Student: Which surface does this nanobody cover on its target, a DUF4224 domain-containing protein from Pseudomonadota?

The target sequence is: MFMTQQEVADLTGRSRASAQIRWLDDHRFGYVIGADGRPKVLRDVVLARLGASQQQKKEPRLRLTGS

The starting binder, numbered sequentially rather than by an antibody scheme, is: EVQLLESGGGEVQPGGSLRLSCAASGFTSPPNLMSWYRQAPGKQREWVSTIFLSGSTYYAESVKGRFTISRDNAKNTLYLQMSSLRAEDTAVYYCAAQDSNYYPGDYSYYGLFPYWGQGTLVTVKP

Modelled complex:
């Protein structure tokens, strides 16, 4: 299932199709162009990105004794 | 400057309920996406739920039917209503946000959310 047009606008923070496409390319999202010229993003692609987000802490680990 | 501040964590019995809040400040416009993540001790952070500015909501399978995400755009506040809580819900819960000024730079480290709160602890007694 594809995201709705409004959901793509929310995801990208953009309303114009060309700006949405640029945002999706820059973030390396997969999408297809629909018959209306707008980018179509699969719901599962977005859900996978949501699940892949990492914690905000900068260093995944610090090895003080592993020097 | 952007700040996210979570509150509402605490101890509950299994089957209990809690409501988490996240106050957002410093945004020039309402965030286009807001999410809850959680991290249990010794585990990787996991996604819990996301709400879009337009009101669409999404949930991890583990919380569907038990958690409800919502937002009050006038107060710039995100909520998570948790019910039917289980021991496995014990974690530090983090608020995350993305606004229209978010531009892809160092995506690999932060995913879709450049802004994060400090977290609020939820403990469900065994």
């Amino acid at each position: 299932m594809f995201m709705t047009q409004q959901e793509v606008a929310d995801l990208t923070g953009r309303s114009r199709a060309s700006a949405q496409i640029r945002w999706l390319d820059d973030h390396r999202f997969g999408y297809v162009i629909g018959a209306d010229g707008r980018p179509k993003v699969l719901r599962d692609v977005v859900l996978a990105r949501l699940g892949a987000s990492q914690q905000q802490k900068k260093e995944p680990r610090l090895r003080l004794t592993g020097s | 400057e952007v700040q996210l501040l979570e509150s509402g964590g605490g101890e509950v019995q299994p089957g209990g309920s809690l409501r988490l809040s996240c106050a957002a400040s410093g945004f020039t416009s309402p965030p286009n996406l807001m999410s809850w993540y959680r991290q249990a001790p010794g585990k990787q952070r996991e996604w819990v739920s996301t709400i879009f500015l337009s009101g669409s909501t999404y949930y991890a399978e583990s919380v569907k039917g038990r958690f409800t995400i919502s937002r009050d755009n006038a107060k710039n506040t995100l909520y998570l209503q948790m019910s039917s809580l289980r021991a496995e819900d014990t974690a530090v819960y983090y608020c995350a946000a993305q606004d229209s000024n978010y531009y892809p730079g160092d995506y690999s480290y932060y995913g879709l959310f450049p802004y994060w709160g400090q977290g609020t602890l939820v403990t469900v007694k065994p």

Tutor: A largely helical one, where the target's hydrophobic L11, F29, L47 and L50 lie among polar residues such as E7, D10, D26 and H27. All three CDR loops and part of the framework reach it. Every structure and outcome here is computed, with no experiment behind it.

Student: What does D106Y+Y110G+G111S do in CDR3? D106 has no stable contact, Y110 grazes target S53 and K58, and G111 grazes S53.

Tutor: Predicted affinity holds about level, so the starting design stays. S111 hydrogen-bonds to the backbone of target S53, while Y106 finds no partner and G110 makes only glancing contact. The ring at 110 seems dispensable.

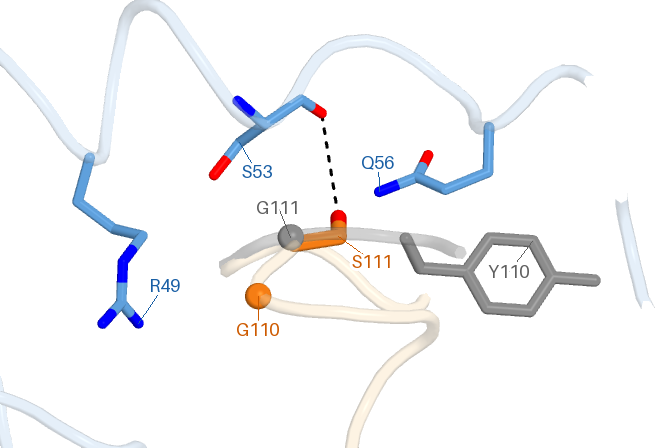
Y110G and G111S near target R49, S53 and Q56, with old side chains gray, new ones orange and target residues blue. Throughout, dashed lines are the polar contacts of just the one model drawn; a bond that most other predictions lack is treated as absent in the text.

Student: And S56K+P104E+F113L? In CDR2, S56 hydrogen-bonds to target E7; in CDR3, P104 rests on target D26 and H27, and F113 on L50.

Tutor: This mutant is expected to be a much weaker binder. K56 loses the hydrogen bond, E104 loses contact, L113 hardly reaches target L50, and the binder shifts, loosening CDR1. Weakening several contacts at once probably adds up.

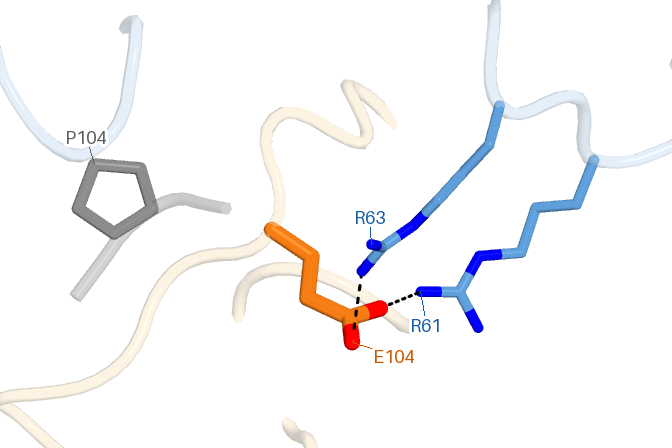
P104E with target R61 and R63.

Student: What about S108G+G111S? S108 in CDR3 has no lasting contact, and G111 only brushes target S53.

Tutor: Predicted affinity rises, making this the best design so far. S111 hydrogen-bonds to the backbone of target Q54, the binder's Y109 backbone bonds to target R49, and L112 reaches target L11. G108 has no partner, but its flexibility may help the loop settle.

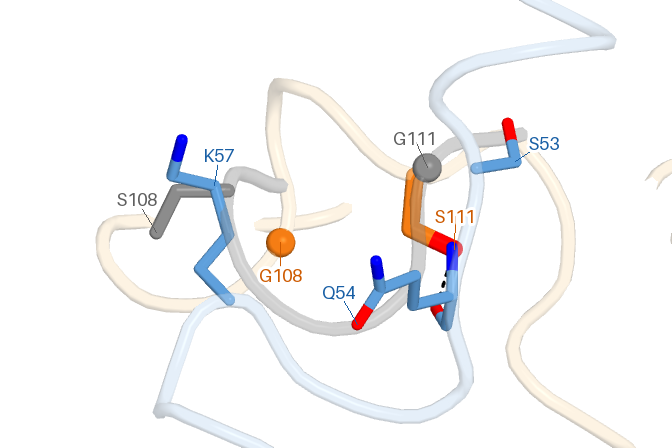
G111S and S108G near target S53, Q54 and K57.

Student: Building on that, F52W+P104M+L112E? F52 in CDR2 lies against target M3, E7, D10 and L11; P104 meets target H27; and L112 sits among target L11, F29, R49 and L50.

Tutor: By the model, it is far less likely to bind, and it cannot be placed reliably. Putting a charged glutamate in a mostly oily patch is a plausible cause, though the bulkier tryptophan could contribute.

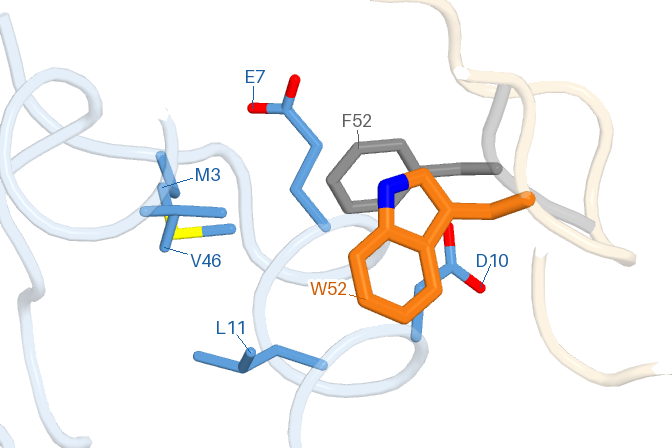
F52W with target M3, E7, D10, L11 and V46.

Student: How does L33R+Y110D+L112H fare? L33 in CDR1 touches target D10 and L11, Y110 skims target R49, S53 and K57, and L112 fills that same patch.

Tutor: Predicted affinity falls steeply, with no trustworthy arrangement of the complex. Both leucines touching target L11 become polar, which probably costs hydrophobic packing.

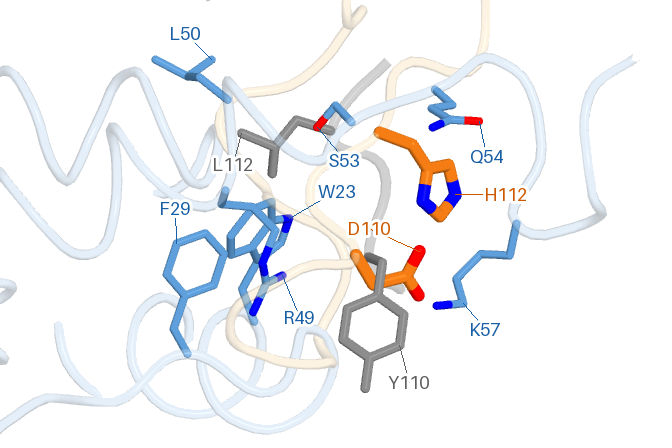
Y110D and L112H, overlaid on the earlier pose, with target W23, F29, R49 and L50.

Student: And S100P+Y103I in CDR3? The S100 backbone bonds to target R14, while Y103 lies against target D26 and hydrogen-bonds to it.

Tutor: The pair is predicted to diminish binding greatly. Neither new residue keeps a contact, and the binder shifts, bringing its Y102 onto target W23 and D26. Isoleucine lacks tyrosine's reach and hydroxyl, which may matter, but the changes are not separated here.

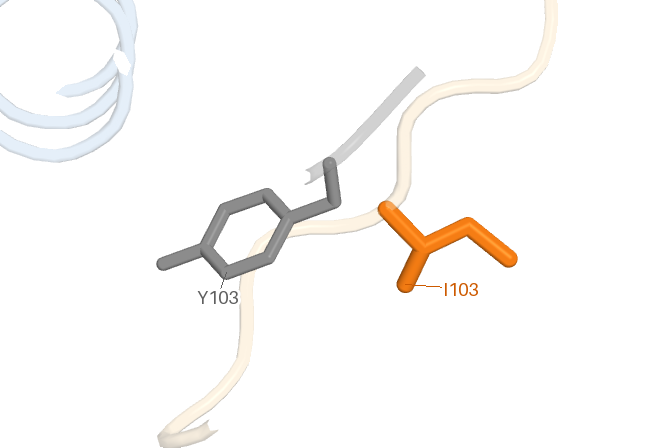
Y103I, with no target residue near enough to draw.

Student: What of S35M+Y58E? S35 in CDR1 grazes target L50; Y58 in CDR2 covers target M3, E7, R43 and L47, hydrogen-bonding to E7.

Tutor: A far weaker binder is expected, with no dependable placement. Methionine might crowd the interface, or glutamate might replace the ring poorly; there are no contacts to judge by.

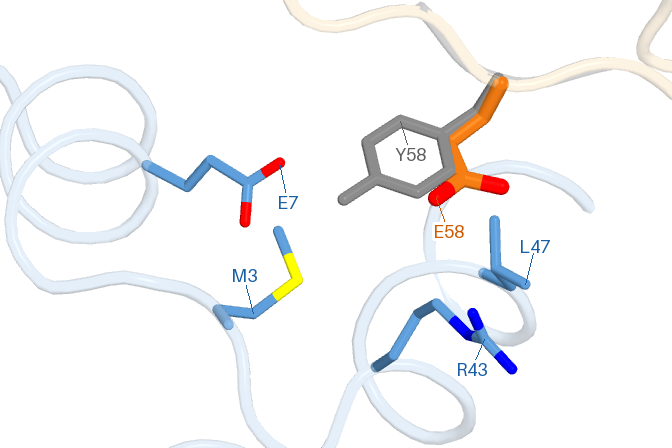
Y58E, overlaid on the earlier pose, with target M3, E7, R43 and L47.

Student: And S100F+Y109F+F113Y? S100 bonds to target R14, Y109 leans on target R28 and bonds through its backbone to R49, and F113 touches target L50.

Tutor: Predicted affinity drops sharply, and the binder's position is uncertain. A large ring at 100 or an added hydroxyl beside target L50 could be hard to accommodate.

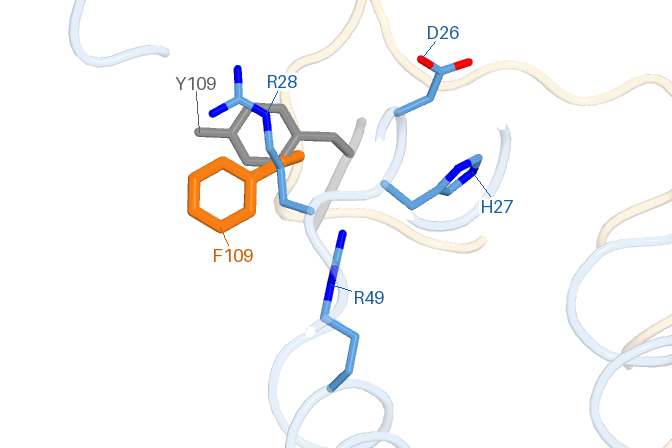
Y109F with target D26, H27, R28 and R49.

Student: What happens with P104Y+L112F? P104 touches target H27, and L112, besides filling its patch, makes a backbone bond to target S53.

Tutor: The model makes this mutant much less likely to bind. Y104 meets target D26 and H27, and F112 keeps leucine's packing partners but loses the bond. The binder shifts and sheds contacts in CDR1 and CDR2, suggesting that extra bulk can displace it even when the chemistry matches.

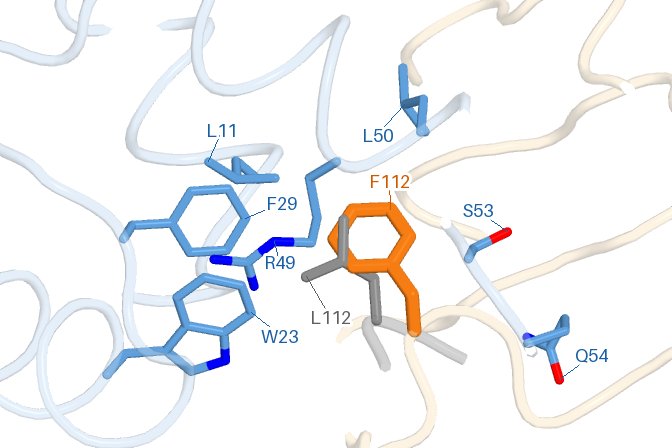
L112F among target L11, W23, F29, R49 and L50.

Student: And P104Q+Y109E, where P104 touches target H27, and Y109 target R28 and R49?

Tutor: Expected binding is about the same, so neither change is kept. Q104 still touches target H27 and adds a backbone bond to it, while E109 only brushes target R28. Neither original side chain appears essential.

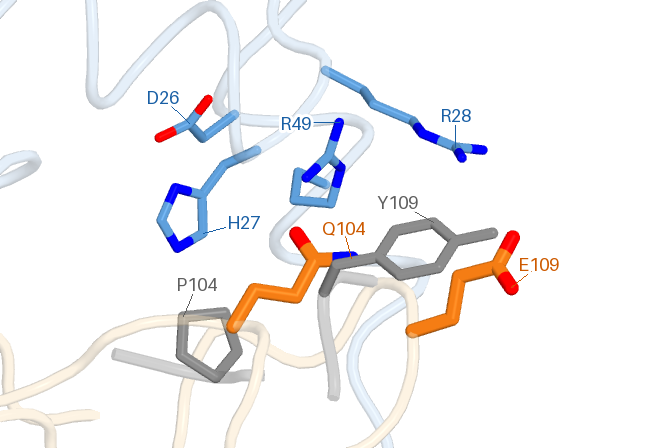
Y109E and P104Q near target D26, H27, R28 and R49.

Student: How about Y58L+S100P+Y109P? Y58 contacts target M3, E7, R43 and L47; S100, target R14; and Y109, target R28 and R49.

Tutor: Together they are predicted to boost binding, and all join the best design so far. L58 keeps target R43 and L47, P100 meets target G13 and bonds through its backbone to W23, and P109 touches target Q54. The binder shifts, with framework W47 gaining target G51 and A52. The prolines may stiffen CDR3 in a useful shape. Since S100P also accompanies Y103I, its effect may depend on its companions.

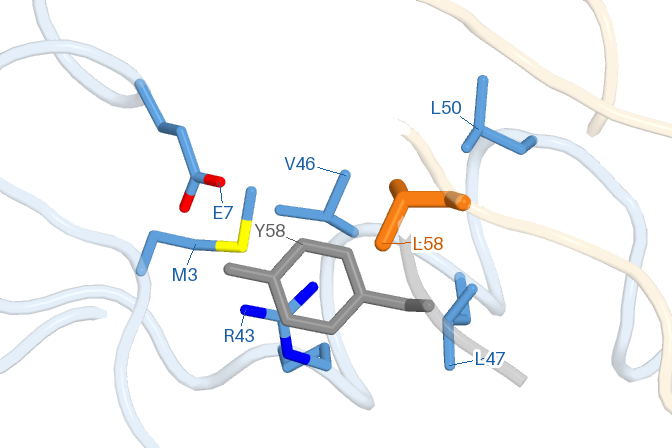
Y58L with target M3, E7, R43 and L47.

Student: From there, L58D+Y107L? L58 touches target R43 and L47; Y107 in CDR3 rests on target H27 and R28, with a backbone bond to R49.

Tutor: Predicted affinity hardly moves, and the changes are left behind. D58 forms a salt bridge with target R43 and still touches L47, while L107 retains only target R28. A gain and a loss may cancel.

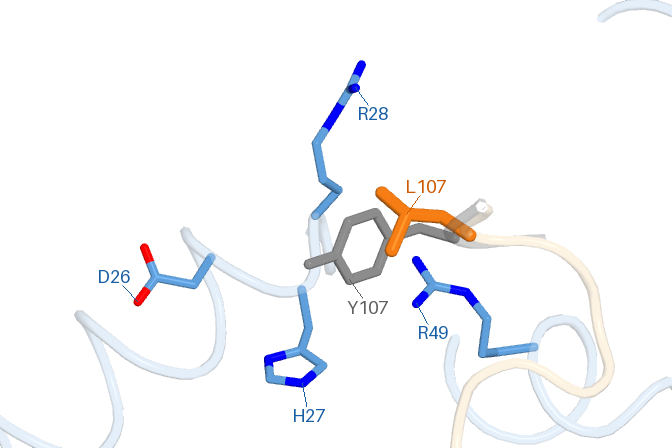
Y107L with target D26, H27, R28 and R49.

Student: And Y103I+Y110G? Y103 now lies against target D26 and H27, and Y110 grazes target R49.

Tutor: This is expected to be a much weaker binder. G110 gains a backbone bond to target R49, but I103 loses contact and the binder moves. Because Y110G appears earlier in a neutral mutant, suspicion falls on losing Y103.

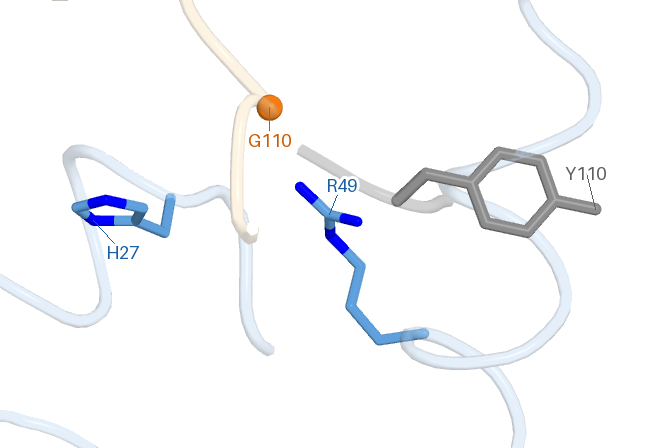
Y110G near target H27 and R49.

Student: What does N32K+L33K+Y103E do? N32 in CDR1 bonds to the backbone of target D10, L33 touches target D10 and L11, and Y103 target D26 and H27.

Tutor: Predicted affinity falls a long way, and the binder sits differently. K32 lands near target R14, K33 bonds to the backbone of target L11, and E103 has no partner. Like charges may repel, both at target R14 and between E103 and target D26.

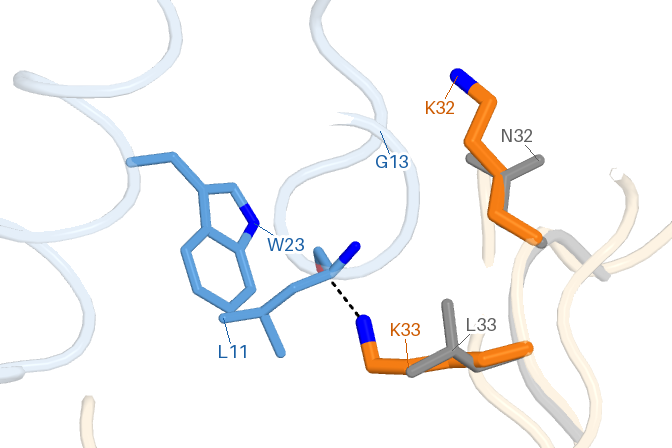
N32K and L33K with target L11, G13 and W23.

Student: And Q98A+G105D in CDR3? Q98 hydrogen-bonds to the backbone of target L11, while G105 has no regular contact.

Tutor: By the model, it is more likely to bind, and it becomes the best design so far. Neither new residue holds the target, but the binder's N32 takes over the bond to target L11, as N32 and L33 lose packing against target D10. Alanine may make room for N32, though the contacts do not clearly explain the gain.

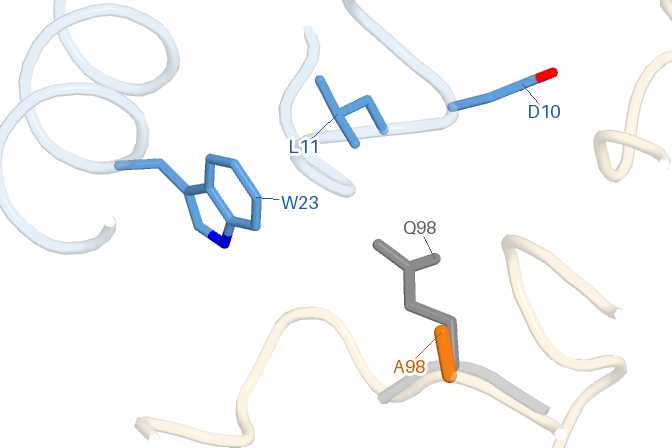
Q98A with target D10, L11 and W23.

Student: On that design, L33F+F52V? L33 touches target L11, and F52 spans target M3, E7 and D10.

Tutor: These changes are predicted to diminish binding severely. F33 adds target W23, but V52 retains only target D10, and N32 loses its bond to that residue. A ring at 33 apparently cannot substitute for one at 52.

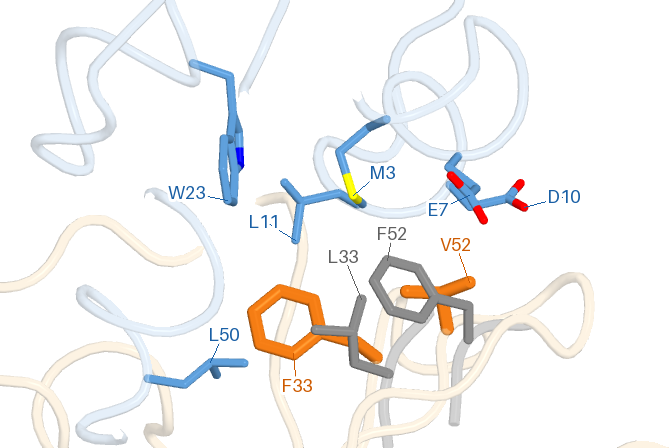
F52V and L33F with target M3, E7, D10, L11 and W23.

Student: What about T50P+F52M+Y103R? T50 in CDR2 touches target L50; F52, target M3, E7 and D10; and Y103, target D26 and H27.

Tutor: Binding becomes far less likely in the model. P50 keeps its contact, M52 loses target M3, and R103 only skims target D26 and H27, despite its charge complementing D26. Flexible chains may replace flat rings poorly, and proline could distort the strand.

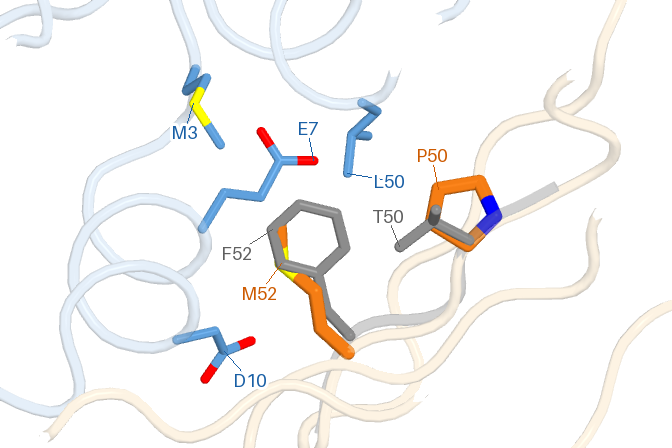
F52M and T50P with target M3, E7, D10 and L50.

Student: And S54Y+Y107D? S54 in CDR2 touches target Q6 and bonds to D10 through side chain and backbone. Y107 lies along target H27, R28 and R49, bonding to D26 and R49.

Tutor: Predicted affinity falls heavily. Y54 touches target D10 without those bonds, D107 keeps only packing against target R49, and the binder's S56 switches its bond from target E7 to D10. A small hydroxyl side chain probably fits this acidic spot better, though the lost ring at 107 may also count.

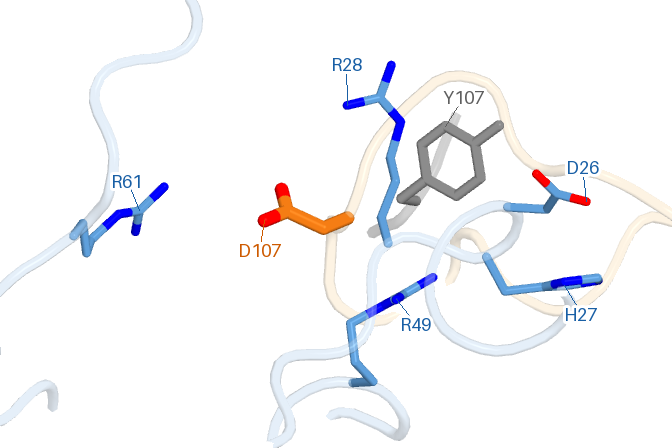
Y107D with target D26, H27, R28, R49 and R61.

Student: Which design is best overall, and what does this target want?

Tutor: The one carrying Y58L+Q98A+S100P+G105D+S108G+Y109P+G111S. It is expected to be a far stronger binder than the start, and its interface is predicted with confidence.

Its sequence is: EVQLLESGGGEVQPGGSLRLSCAASGFTSPPNLMSWYRQAPGKQREWVSTIFLSGSTLYAESVKGRFTISRDNAKNTLYLQMSSLRAEDTAVYYCAAADPNYYPDDYGPYSLFPYWGQGTLVTVKP

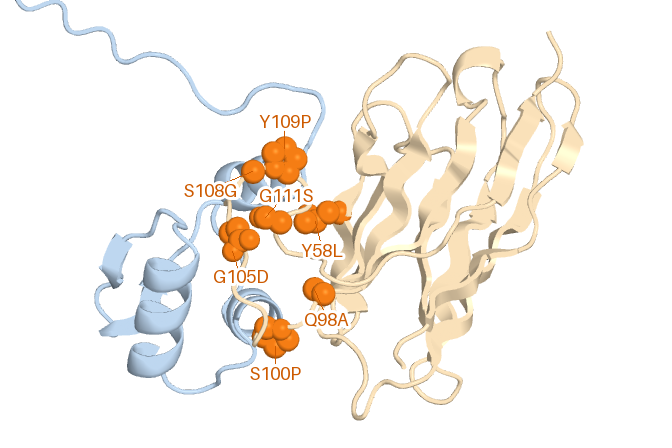
The final complex, with the target pale blue, the binder pale orange and side chains that differ from the start as orange spheres.

Tutor: The predictions favor hydrophobic binder residues over the target's oily center: L33 on target L11, W47 and F113 around target L50, and L112 on target F29 and R49. At the acidic edge they favor the ring of F52 and the small hydrogen-bonding S54 and S56 facing target D10 and E7, with N32 bonding to the target's backbone. Tyrosines at binder positions 103 and 107 cover target D26 to R28, although leucine at 107 is tolerated alongside L58D.

There is more freedom at binder positions 58 and 108 to 111, and the predicted gains come with small residues and prolines that may reshape CDR3. Since the changes come in groups, single-position lessons remain inferences. Still, the predictions argue against charge or added bulk at 33 and 112, a large residue at 54, and replacing F52 or Y103.